# Mutations in a minibinder designed against MxaH

The target was the MxaH protein from Methylocystaceae.

Target sequence: MMFQYSLIKKMWGPAIIIAGLFLVGCDDDPAPQKQPEAPAALRRDKPVSELPWLQVKDKVDPADWLASREDEESAPEARKDAARDIRRTLVEADGRFYEGQRMIANRAVQVEAMLRENGIKESARSVIEALSGIAQPGEHAGFGETCQHYVTSRVQGLSRPDALALLKRKGLPAPVESDER

Starting binder sequence: DEEEEKKLFKLSLEAYKEVEKYAIKKDIDILLPYYKDGHFYIKVVADDEDIKKINKKFKEILDKKLKKQ

All structures described here, and every gain, loss or lack of change in binding, were computed rather than measured.

## Mutant 1

With methionine in place of Tyr35 and lysine in place of Asn55, the binder was predicted to bind better and became the running best. The pose shifted, and position 55 exchanged a hydrogen bond to the backbone of target Leu23 for packing against target Phe22, which lysine's long aliphatic stem may suit. Position 35 made no lasting contact in either form, and neither mutation was tested alone.

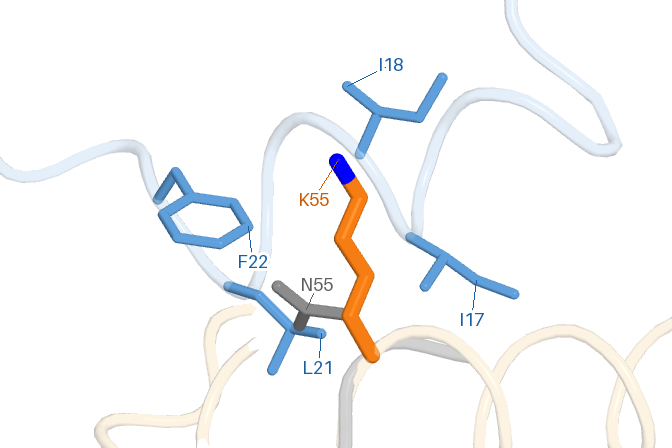
Lysine (orange) in place of Asn55 (gray) near target Ile17, Ile18, Leu21 and Phe22 (blue), with the old binder superimposed on the new pose. In every panel, a dashed line is a polar contact in that particular model; some don't hold up in repeat predictions, and the text doesn't count them.

## Mutant 2

Alanine in place of Glu20, with glutamate in place of Lys55, greatly reduced predicted binding, and both were discarded. Glu20 had formed a hydrogen bond to target Tyr98 and a salt bridge to target Arg107, whereas alanine only grazed target Val176. Position 55 moved from target Phe22 to Leu7, and binder Tyr16 lost its hydrogen bond to target Arg107. Alanine may have been too small for this site, although either mutation could have been responsible.

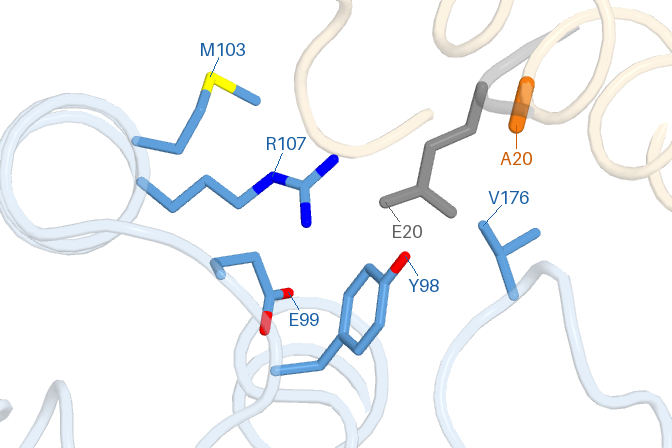
Alanine in place of Glu20, with target Tyr98, Glu99, Met103, Arg107 and Val176.

## Mutant 3

Glutamine in place of Ile30 and arginine in place of Tyr41 gave a much poorer predicted binder than the running best. No reliable pose emerged. The backbone of Ile30 had hydrogen-bonded to target Arg107, and Tyr41 had rested against target Leu23. Two largely hydrophobic side chains became strongly polar, possibly disturbing the binder's own packing as well as the interface.

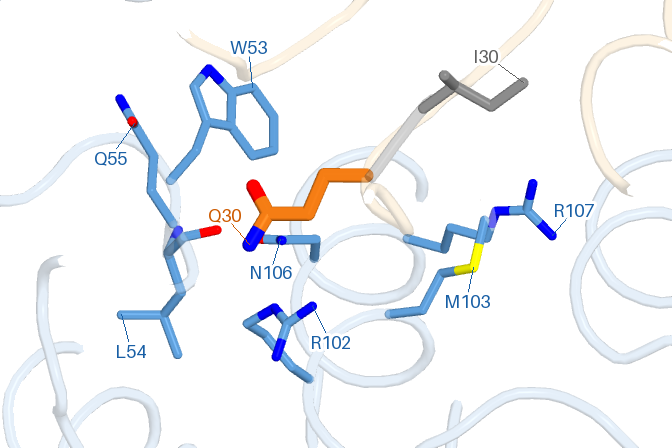
Glutamine in place of Ile30, overlaid on the earlier pose near target Arg102, Met103, Asn106 and Arg107.

## Mutant 4

Alanine in place of Ile30, together with serine in place of Asp48, was predicted to be very damaging. The complex could not be modelled with confidence. Asp48 had made no persistent target contact, so suspicion fell on position 30. Alanine can form the same backbone hydrogen bond, which suggested that side-chain bulk helped hold this loop against target Arg107.

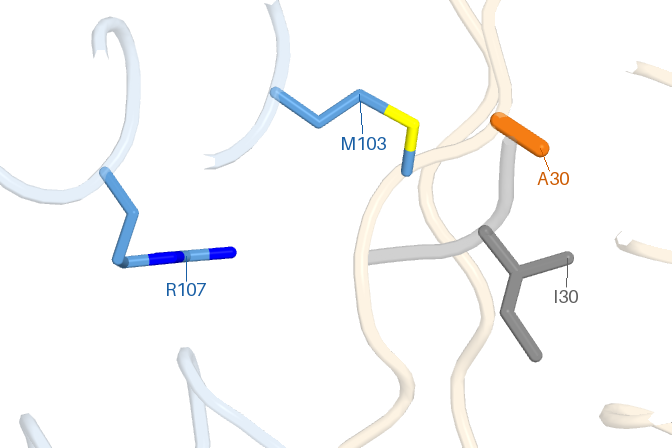
Alanine in place of Ile30, with target Met103 and Arg107.

## Mutant 5

The binder with valine in place of Glu5 and glutamine in place of Leu31 was predicted to bind far worse. Its placement was uncertain. Glu5 had only brushed target Lys9, but Leu31 had packed against target Trp53, Asn106 and Gln110. A polar amide beside the tryptophan ring was the likelier cause, though it was not isolated.

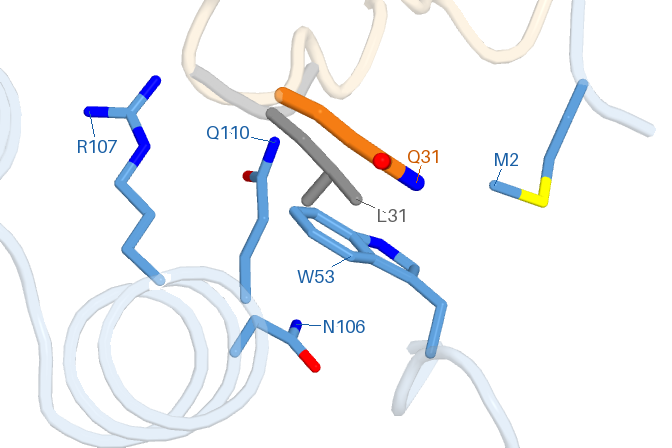
Glutamine in place of Leu31, with target Trp53, Asn106, Arg107 and Gln110.

## Mutant 6

Predicted binding was sharply reduced by glutamate in place of Asp29 and asparagine in place of Asp48. Glu29 kept the salt bridge to target Arg102 and the hydrogen bond to target Asn106, while position 48 remained out of contact. However, binder Asp27 lost its salt bridge to Arg102, and binder Glu20 and Ile24 lost their contacts with target Tyr98. One extra methylene may thus have preserved local bonds at the expense of neighboring ones.

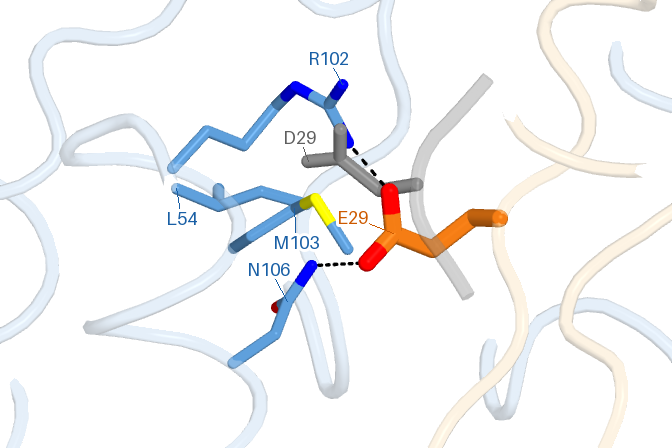
Glutamate in place of Asp29, with target Leu54, Arg102, Met103 and Asn106.

## Mutant 7

Leucine in place of Ile30, with tryptophan in place of Asp63, was predicted to be advantageous, and this mutant became the running best. Leu30 retained the backbone hydrogen bond to target Arg107, and Trp63 had no lasting target contact. In the shifted pose, binder Asp27 gained packing against target Val56 and a backbone hydrogen bond with target Arg102, while binder Asp47 formed a salt bridge to target Lys57. Leucine may have reseated the loop while preserving its hydrophobic bulk, but the credit could not be divided.

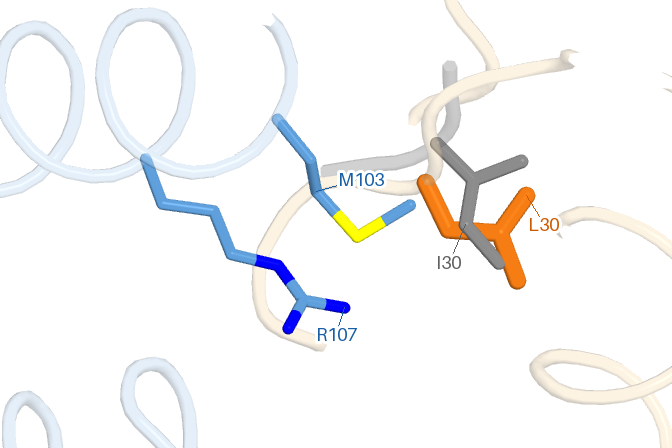
Leucine in place of Ile30, with target Met103 and Arg107.

## Mutant 8

Leucine in place of Gly38 and serine in place of Leu62 were together predicted to be very harmful. No dependable pose was obtained, and the contacts offered no explanation, since neither original residue had consistently touched the target. The fold may have suffered: glycine permits tight turns, and a helical leucine often supports the core.

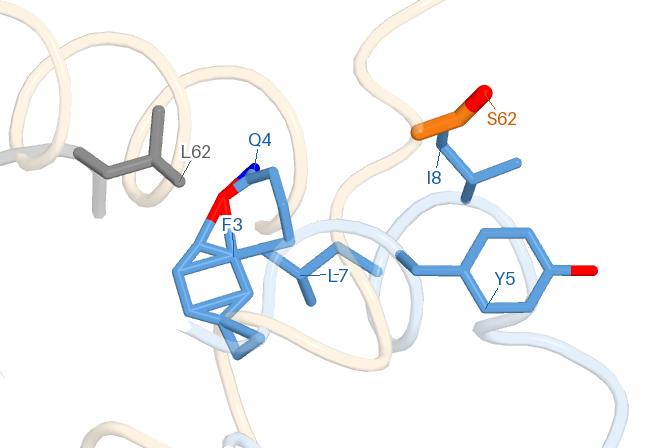
Serine in place of Leu62, overlaid on the earlier pose near target Phe3, Tyr5, Leu7 and Ile8.

## Mutant 9

A binder carrying leucine in place of Ile24 and leucine in place of Gly38 was predicted to bind much worse. It also lacked a reliable pose. Ile24 had packed against target Tyr98 and Met103, where different branching might fit poorly. However, Leu38 was shared with mutant 8, so losing the loop glycine could account for both results.

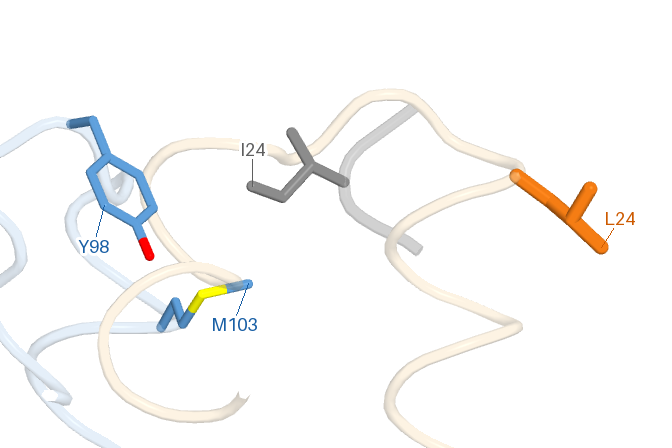
Leucine in place of Ile24, overlaid on the earlier pose beside target Tyr98 and Met103.

## Mutant 10

Aspartate in place of His39 and serine in place of Ala46 made for a far poorer predicted binder. Asp39 gained a marginal contact with target Gln4, and Ser46 grazed target Gln55 as alanine had. The pose shifted, and binder Asp27 lost its backbone hydrogen bond with target Arg102, but these modest changes did not explain so large an effect.

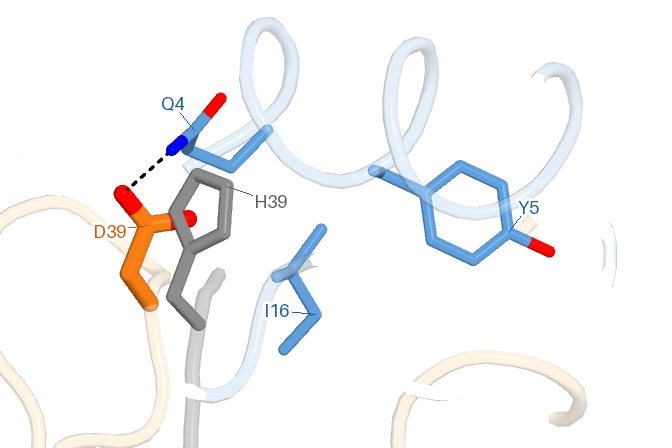
Aspartate in place of His39, with target Gln4, Tyr5 and Ile16.

## Mutant 11

With lysine in place of Asp37 and alanine in place of Ile51, predicted binding was improved, giving a new running best. Position 37 stayed out of contact, position 51 lost a faint contact with target Leu21, and binder Val45 ceased to pack against target Gln55 as the pose shifted. The contacts did not account for the gain.

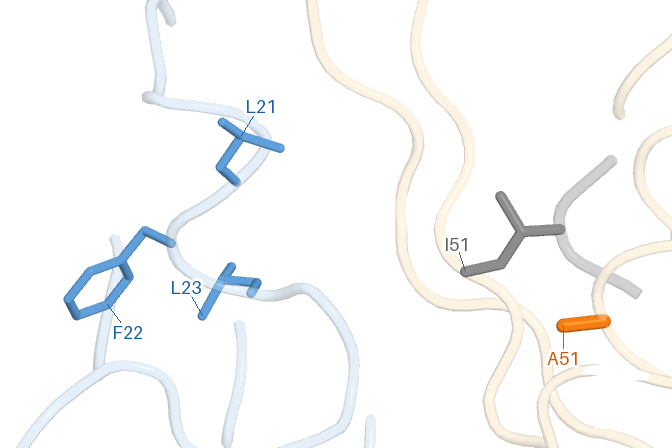
Alanine in place of Ile51, with target Leu21, Phe22 and Leu23.

## Mutant 12

Glutamate in place of Tyr16, with isoleucine in place of Leu30, was predicted to be highly damaging. Glu16 turned a hydrogen bond with target Arg107 into a salt bridge, and Ile30 kept the backbone bond. In the shifted pose, though, binder Glu20 lost its hold on target Tyr98, and like charges met, with binder Lys17 near target Arg107 and binder Glu18 near target Asp179. The new salt bridge apparently did not offset these costs, and reverting position 30 may have added to them.

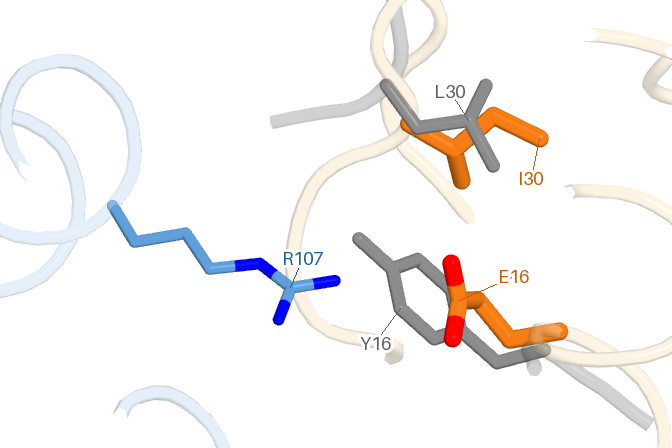
Glutamate in place of Tyr16 and isoleucine in place of Leu30 beside target Arg107, with the old binder superimposed on the new pose.

## Mutant 13

Predicted binding was greatly reduced with lysine in place of Ile42 and asparagine in place of Asp47. No credible pose remained. Neutral asparagine could not reproduce the salt bridge from Asp47 to target Lys57. Ile42 had no regular target contact, but a charge in its strand might have destabilized the binder.

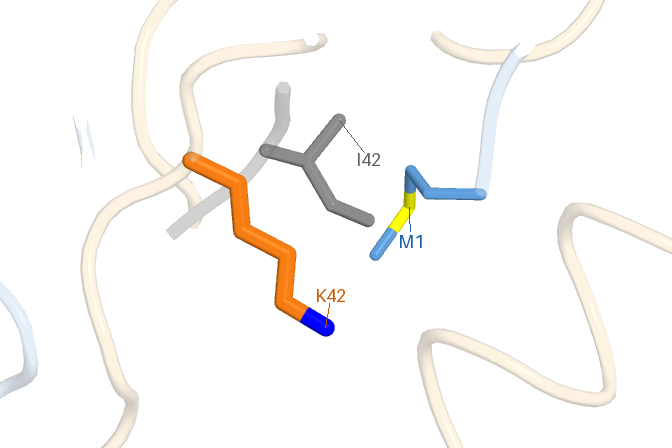
Lysine in place of Ile42, overlaid on the earlier pose near target Met1.

## Mutant 14

The mutant with histidine in place of Asp29 and phenylalanine in place of Leu31 was predicted to bind far worse. Its pose was unresolved. Asp29 had formed a salt bridge to target Arg102 and hydrogen bonds to target Asn106 and the Met103 backbone. Histidine lacked the negative charge, and phenylalanine may have been too bulky for the space among target Trp53, Asn106 and Gln110.

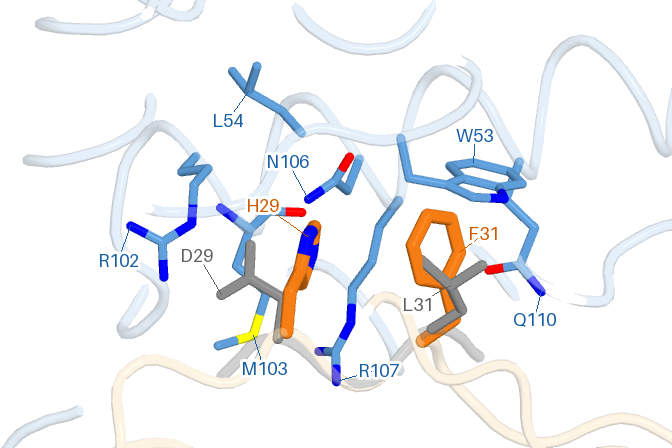
Histidine in place of Asp29 and phenylalanine in place of Leu31, overlaid on the earlier pose near target Trp53, Arg102, Asn106 and Gln110.

## Mutant 15

Leucine in place of Glu20 and histidine in place of Tyr34 left predicted binding essentially unchanged, and the running best was retained. Leu20 packed against target Val176, giving up the bonds to target Tyr98 and Arg107 but also removing a negative charge near target Glu99 and Glu145. His34 grazed target Met114. Binder Asp29 gained a salt bridge to Arg107, while binder Tyr16 and Asp27 lost their bonds to target Arg107 and Arg102, respectively. Gains and losses seemed to cancel, showing that Glu20 was replaceable in this setting.

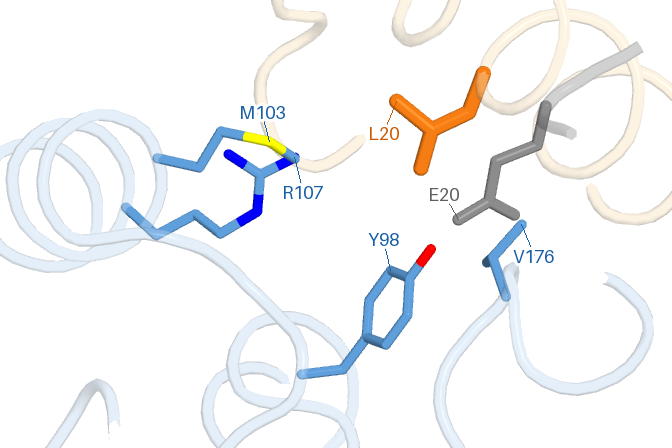
Leucine in place of Glu20, with target Tyr98, Met103, Arg107 and Val176.

## Final design

Mutant 11 was the best overall, carrying Leu30, Met35, Lys37, Ala51, Lys55 and Trp63. Its interface was modelled with confidence, and it was predicted to bind far better than the starting binder.

Final binder sequence: DEEEEKKLFKLSLEAYKEVEKYAIKKDIDLLLPYMKKGHFYIKVVADDEDAKKIKKKFKEILWKKLKKQ

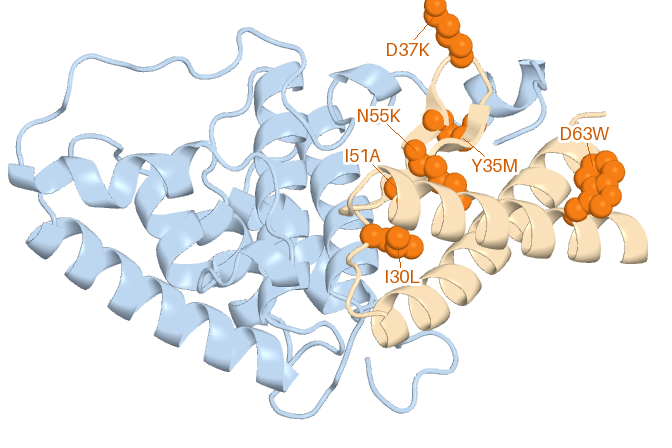
The final complex, with the target pale blue, the binder pale orange and side chains differing from the start as orange spheres.

## What the predictions favored

The binder loop spanning positions 27 to 32 carried much of the interface. The predictions favored aspartates at 27 and 29 against target Arg102, and a bulky aliphatic residue at 30, leucine in the best design, whose backbone bonded to target Arg107. They also favored Leu31 against target Trp53, with binder Leu32 packing against target Arg107, Gln110 and Gln148.

Around this loop, the best design used Tyr16 to bond to target Arg107, Ile24 to cover target Tyr98 and Met103, and Asp47 to pair with target Lys57. Position 20 accommodated either a glutamate linking target Tyr98 and Arg107 or a leucine reaching target Val176.

Because mutations came in pairs, the warnings were inferences. The predictions argued against lengthening or neutralizing binder Asp29, small or polar residues at 30, polar or aromatic residues at 31, and leucine in place of Gly38. They also discouraged gaining a salt bridge at the cost of like-charge pairs or lost packing on target Tyr98.